# A nanobody against an LprI family lysozyme inhibitor

The starting design is a nanobody set against a mostly helical surface of the lysozyme inhibitor LprI family protein from Kosakonia pseudosacchari. All structures and effects on binding come from computation, not experiment. Numbering is sequential along each chain.

Target: MAQSNNELAAWDRSVTDAYTIQLQQQQEIDPADKTALAGMKAAQRDWLKKRNQCQTDAACLTKSMQQRSFELVSKIQ

Starting design: QVQLQESGGGLVQAGGSLRLSCAASGRTRYLLAMGWFRKAPGKEREFVAAIRTASGDTYYADSVKGRFAFSRDNAKNTVYLQMNSLKPEDTAVYYCVAGNPLGPLYPEESAYKYWGQGTQVTVSS

Co-folded model of the target and the binder:
Amino acid sequence: MAQSNNELAAWDRSVTDAYTIQLQQQQEIDPADKTALAGMKAAQRDWLKKRNQCQTDAACLTKSMQQRSFELVSKIQ
Amino acid sequence: QVQLQESGGGLVQAGGSLRLSCAASGRTRYLLAMGWFRKAPGKEREFVAAIRTASGDTYYADSVKGRFAFSRDNAKNTVYLQMNSLKPEDTAVYYCVAGNPLGPLYPEESAYKYWGQGTQVTVSS
Repeated sequence: MAQSNNELAAWDRSVTDAYTIQLQQQQEIDPADKTALAGMKAAQRDWLKKRNQCQTDAACLTKSMQQRSFELVSKIQ
Repeated sequence: QVQLQESGGGLVQAGGSLRLSCAASGRTRYLLAMGWFRKAPGKEREFVAAIRTASGDTYYADSVKGRFAFSRDNAKNTVYLQMNSLKPEDTAVYYCVAGNPLGPLYPEESAYKYWGQGTQVTVSS
């Protein structure tokens, strides 16, 4: 049974790890496509801005990071 | 696309130690986690340990915390489970697993797409 604070940290780690793997995957698929890489970085920055609108609302933060984690992992082959 | 091969199982007396190995081949760079599950006769499979591939963070079931240690050799694409202070209750087939568990879901079997064939660990009293 996970604690709520540990759960929030676990989802945050999941987003960070999945994002890191996504960047690595893109570099292997097409290392010359700087536009795709820049788009991934911009999307992550924009997502962080939206997540931060949750401020300290743990339920809001968790839902945002759950959705982002699923989105990122769905693109890992 | 990913193949997992366990080794290191065997028979050991209670209080003893074993080290399990899992060699991974294929596209292992895209996996978020590797881990171990075990199946004892008459029991459901249970989570033992996992490691996040990017951060190196490790997670353990309460029943093995403090006794088992997970590690990885990046050069050999191999992970290890050092099992110390073994008890008869640790007797099981141990499966190496790999996949993409999200958030706190690393104990969930369904999060792991790749499974090894298992290695038997038997702890005698």

In CDR1, R29 forms a salt bridge with target E28, Y30 hydrogen-bonds to E28 and lies against I21, Q25 and I76, and L32 covers D17 and I21. In CDR2, R52 and D57 pair with target D17 and R13 respectively, and A54 meets D17. In CDR3, N100 touches target V73, L102 nestles among W11, S69, F70 and V73, the G103 backbone hydrogen-bonds to S14, and P104 rests on A10 and W11.

Each mutant is built from and compared with the working design, the best so far. Mutated positions always belong to the binder.

## Mutant 1

G to V at position 103 is predicted to weaken binding. The glycine backbone bonds to target S14, whereas the mutant has no reliable placement. This stretch of CDR3 may lack room for a side chain.

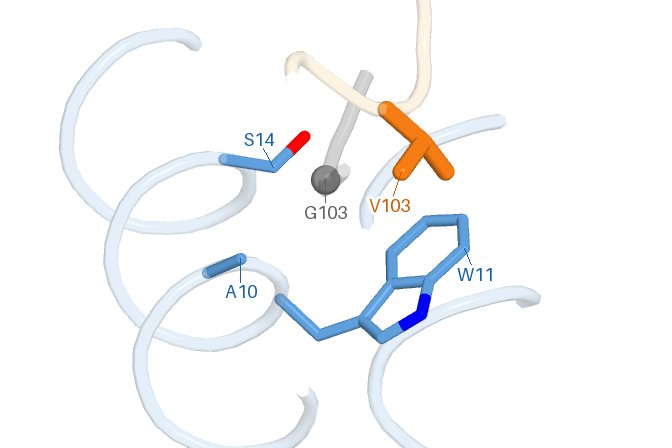
G to V at 103 near target A10, W11 and S14, with the old side chain gray, the new orange and target residues blue. Dashes in these pictures mark polar contacts in a single prediction; the discussion ignores those that don't recur across predictions.

## Mutant 2

R to G at position 52 is computed to be unfavorable. Arginine lies against target R13 and pairs with D17; with glycine, the docking becomes uncertain. Removing the whole side chain may leave CDR2 poorly supported.

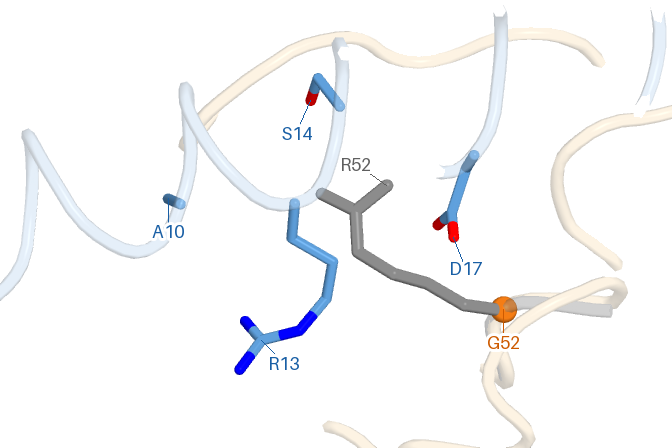
R to G at 52, with target R13 and D17.

## Mutant 3

R to L at position 29 with L to R at position 102 leaves predicted binding about the same. L29 gives up the salt bridge to target E28. R102 keeps F70 and V73 and gains a backbone hydrogen bond with S69, but loses W11, and the G103 bond to S14 disappears. The starting design remains the working design.

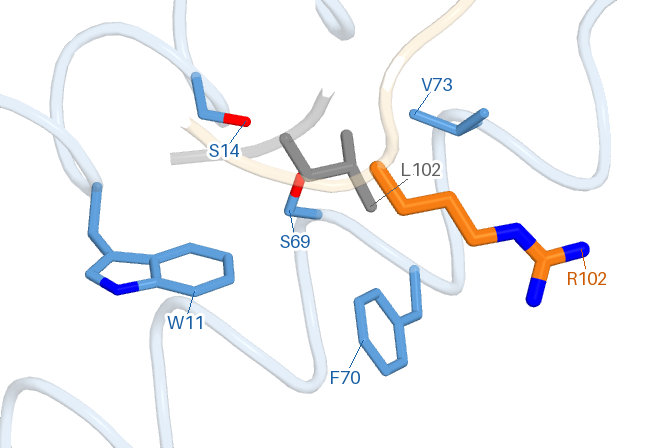
L to R at 102, with target W11, S69, F70 and V73.

## Mutant 4

D to T at position 57 with N to I at position 100 gives a predicted loss. Threonine cannot reproduce the salt bridge to target R13, and isoleucine replaces a polar neighbor of V73. With no dependable model of the complex, either could be responsible.

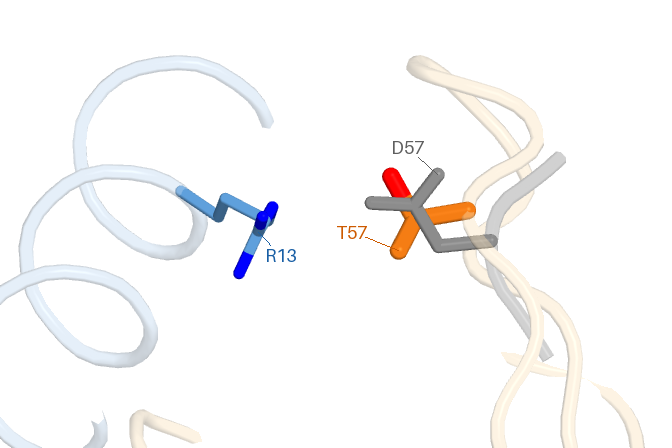
D to T at 57, with target R13.

## Mutant 5

R to L at position 29, now alone, is predicted to impair binding. Leucine has no charge to offer target E28, and the binder's placement is uncertain. This suggests that R102 offsets a cost in mutant 3.

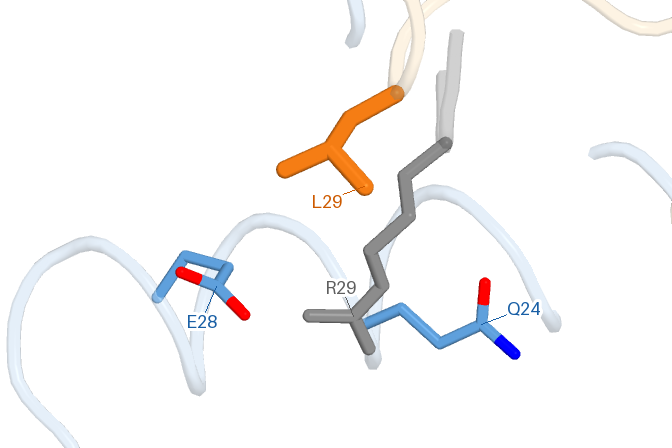
R to L at 29, with target Q24 and E28.

## Mutant 6

R to L at position 52 with G to K at position 103 produces a large predicted loss. No clear binding arrangement emerges. The pair removes the charge facing target D17 and adds a long side chain beside S14. Crowding at 103 would fit mutant 1, but the effects are not separated.

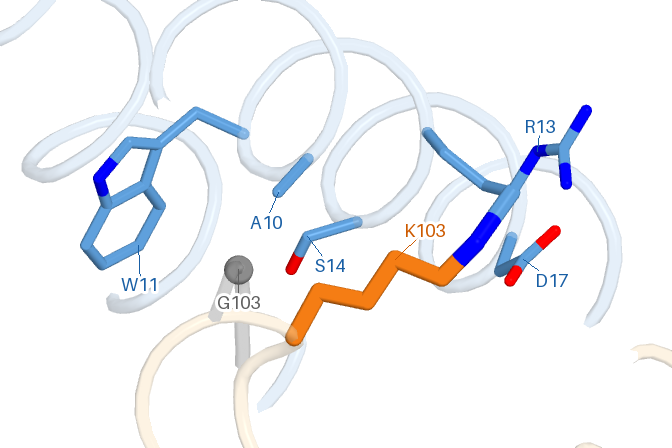
G to K at 103, with target A10, W11 and S14.

## Mutant 7

A to V at position 54 with T to I at position 58 is predicted to strengthen binding. Alanine reaches only target D17, while valine also covers T20 and I21, though the R52 salt bridge is lost. Position 58 has no lasting target contact either way, so the added nonpolar coverage at 54 is the likelier, unproven, cause. Both mutations enter the working design.

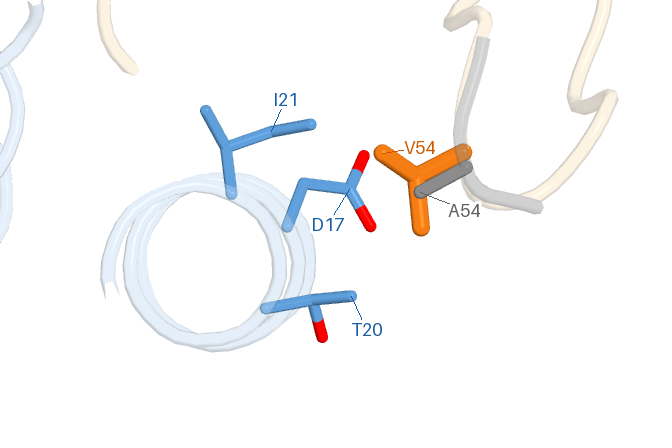
A to V at 54, with target D17, T20 and I21.

## Mutant 8

E to L at position 108 with A to Q at position 111 is computed to be favorable. Neither CDR3 position consistently meets the target before or after, so contacts do not explain the result. Both mutations are carried forward.

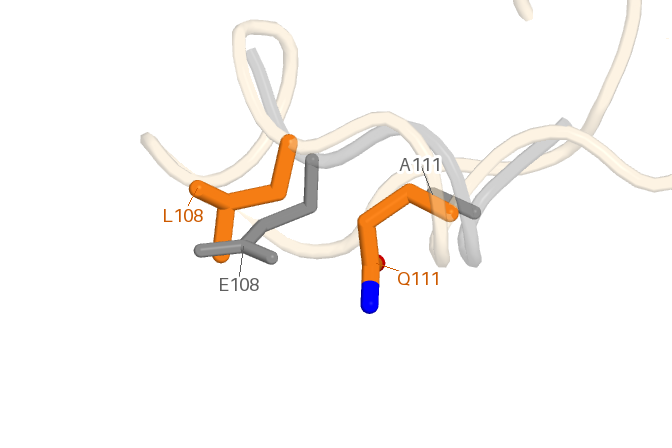
E to L at 108 and A to Q at 111, with no target residue close enough to draw.

## Mutant 9

L to Q at position 32 with Y to F at position 59 is predicted to weaken binding sharply. In the working design, L32 spans target D17, A18, I21 and I76; glutamine retains only A18 and I21. Position 59 stays out of contact, so suspicion falls on the polar amide in a largely nonpolar site.

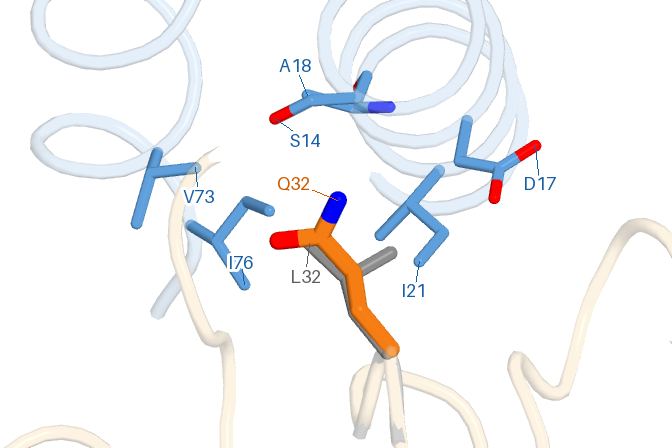
L to Q at 32, with target D17, A18, I21 and I76.

## Mutant 10

R to S at position 52 is computed to be strongly unfavorable. Serine hydrogen-bonds to target D17, but both it and binder S55 lose touch with R13. As with glycine, the side chain may simply be too small.

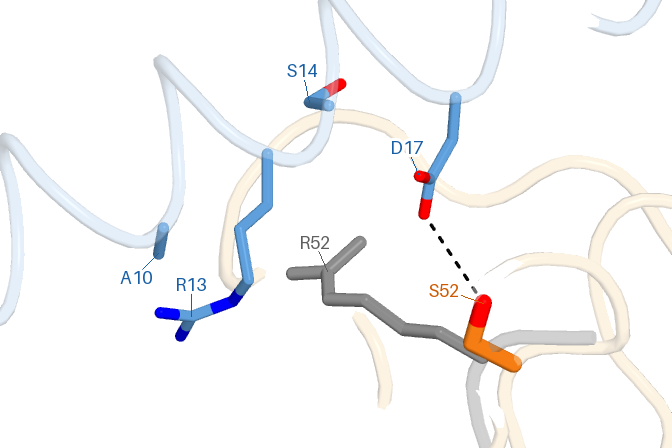
R to S at 52, with target R13 and D17.

## Mutant 11

P to N at position 101 brings a predicted loss. Both residues only graze target S14, yet binder L32 slips away from A18 and I76. Proline's rigidity may hold CDR3 in a shape that supports CDR1.

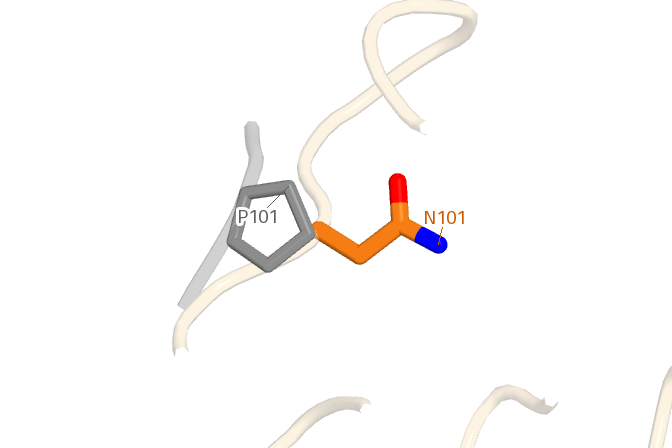
P to N at 101, with no target residue close enough to draw.

## Mutant 12

R to Y at position 29 with S to D at position 55 is predicted to impair binding severely. Tyrosine lies against target Q24 and E28 without a salt bridge, and D55 leaves R13, perhaps repelled by nearby D17. Binder R52 regains its bridge to D17, but L32 loses I76 and V54 loses T20. Either mutation could contribute.

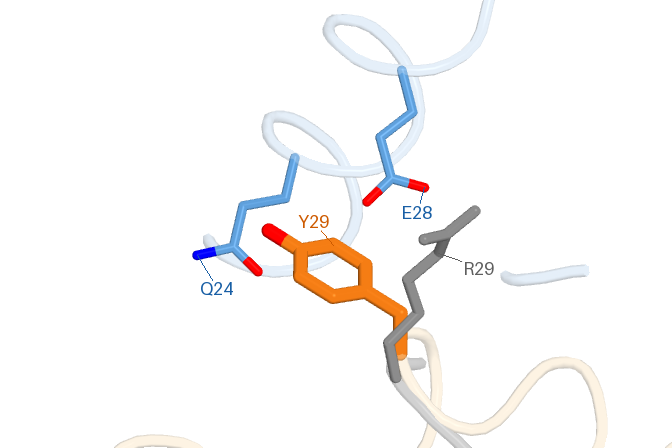
R to Y at 29, with target Q24 and E28.

## Mutant 13

R to T at position 29 with S to Y at position 55 is computed to be unfavorable. Threonine merely brushes target I21, Q24 and E28. Y55 keeps the contact with R13, while binder R52 loses it. The missing charge at 29 is again a plausible cost, though not isolated here.

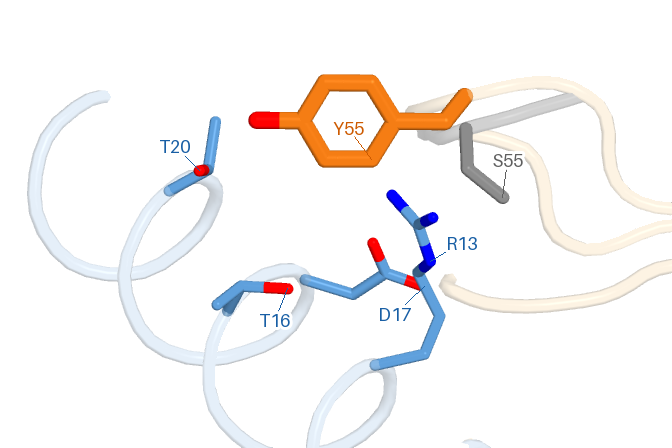
S to Y at 55, with target R13, D17 and T20.

## Mutant 14

R to L at position 52 yields a predicted gain. Leucine has no persistent target contact, and binder S55 also leaves target R13, but binder L105 now reaches W11. Given the glycine and serine results, bulk may matter more than charge here, perhaps by supporting the loops. Unlike mutant 6, this one retains G103 and includes the mutations kept since. L52 joins the working design.

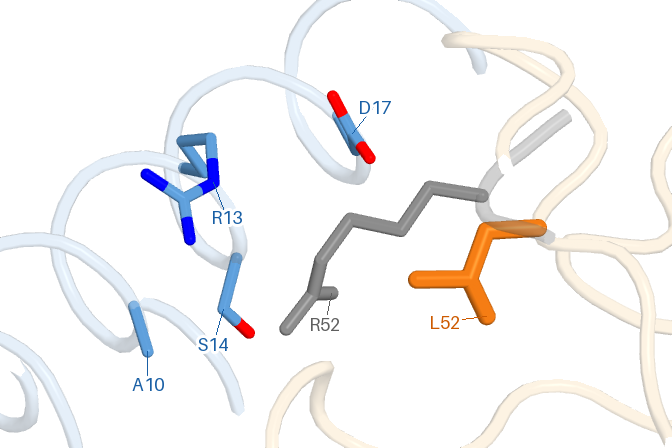
R to L at 52, with target R13 and D17.

## Mutant 15

Y to N at position 30 with P to L at position 104 gives a large predicted loss. Asparagine hydrogen-bonds to target Q25 and the Q77 backbone but abandons Q24 and E28. L104 trades W11 for E7, and binder L105 loses W11 too. Both ends of the interface are disturbed, so neither mutation can be singled out.

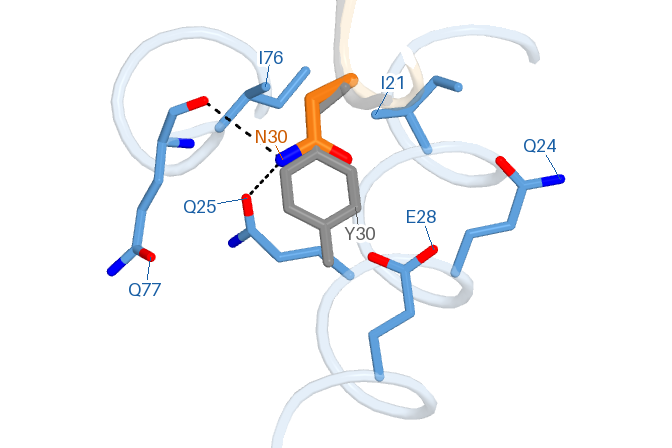
Y to N at 30, with target Q24, Q25, E28 and Q77.

## Mutant 16

Y to I at position 30 with L to F at position 102 is predicted to weaken binding greatly. Isoleucine keeps target Q25 and reaches I76 and Q77, but loses I21, Q24 and the E28 hydrogen bond. F102 keeps all of leucine's partners. That points toward the missing tyrosine, although F102 could also fit poorly.

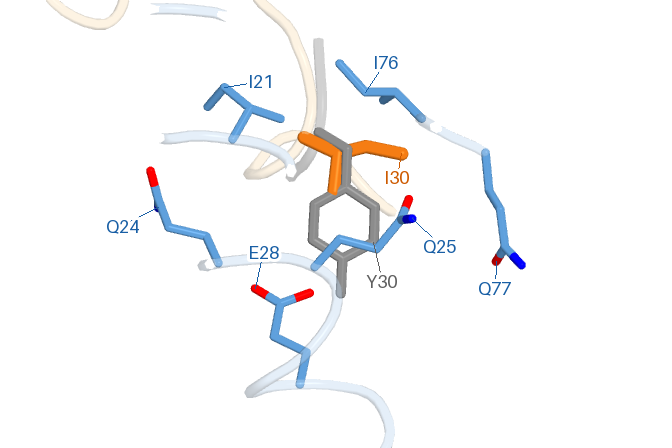
Y to I at 30, with target I21, Q25, E28 and I76.

## Mutant 17

V to L at position 54 with N to M at position 100 is predicted to impair binding. L54 meets the same target residues as valine, and M100 presses closer to V73 and I76. However, binder R29 and Y30 lose Q24, and L32 loses I76. The extra bulk may displace CDR1.

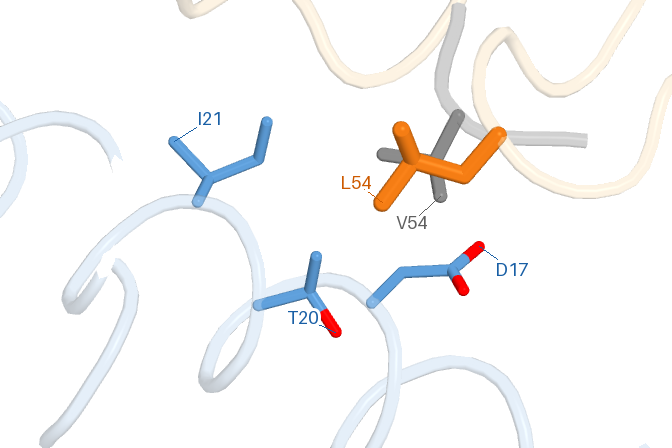
V to L at 54, with target D17, T20 and I21.

## Mutant 18

L to K at position 32 is computed to be highly unfavorable. Lysine hydrogen-bonds to target S14 but loses D17 and I76, while binder R29 and Y30 lose Q24. The new bonds apparently cannot repay placing a charge in this nonpolar site.

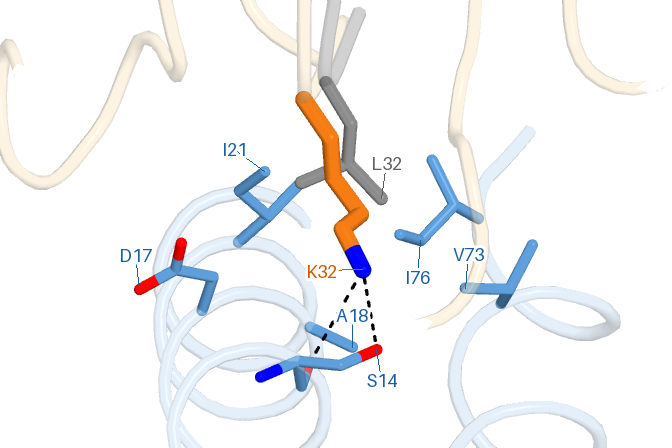
L to K at 32, with target S14, A18, I21 and I76.

## Mutant 19

L to D at position 32 causes a large predicted loss. The binder no longer docks convincingly. Aspartate is short and would sit near negatively charged target D17; like glutamine and lysine, it seems a poor substitute for leucine's hydrocarbon surface.

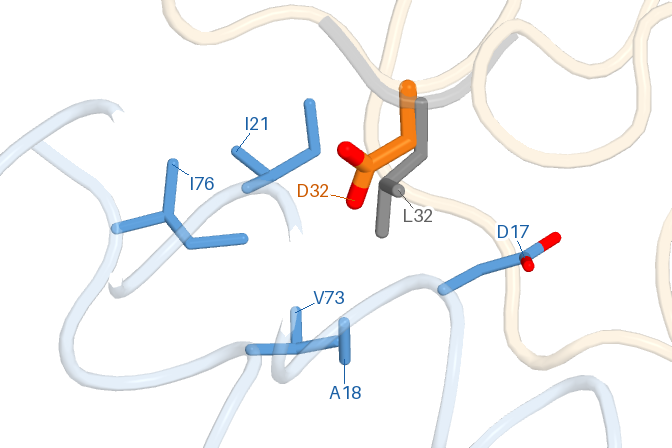
L to D at 32, laid onto the working design's pose, with target D17, A18, I21 and I76.

## The final design and what the target favors

The best design is mutant 14, carrying L52, V54, I58, L108 and Q111. Its interface is modelled with confidence, and it is predicted to bind far better than the start.

Final design: QVQLQESGGGLVQAGGSLRLSCAASGRTRYLLAMGWFRKAPGKEREFVAAILTVSGDIYYADSVKGRFAFSRDNAKNTVYLQMNSLKPEDTAVYYCVAGNPLGPLYPLESQYKYWGQGTQVTVSS

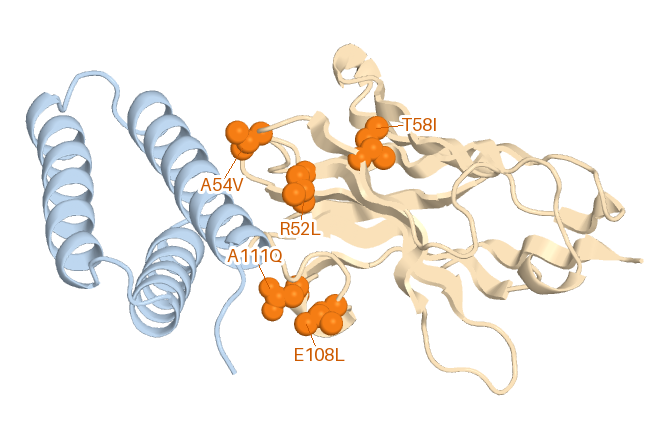
The final complex, with the target pale blue, the binder pale orange and side chains that differ from the start as orange spheres.

The predictions favor nonpolar coverage of the target's helical face, with polar anchors at its edge. Binder L32 covers target A18, I21 and I76, and V54 adds T20. R29 supplies a positive charge for target E28, while Y30 offers a broad ring and a hydrogen bond to that same residue.

In CDR3, they favor keeping P101 and G103, whose backbone bonds to target S14. Nonpolar L102, P104 and L105 gather around target W11, with L102 extending to F70 and V73, although arginine appears tolerable at 102. Position 52 seems to need bulk, with leucine preferred in the later background. I58, L108 and Q111 come from favorable pairs, but their individual roles are unresolved.

The predictions argue against polar or charged residues at 32, small ones at 52, a side chain at 103, and giving up R29 or Y30. New hydrogen bonds are not enough when they come at the expense of a well-fitting side chain.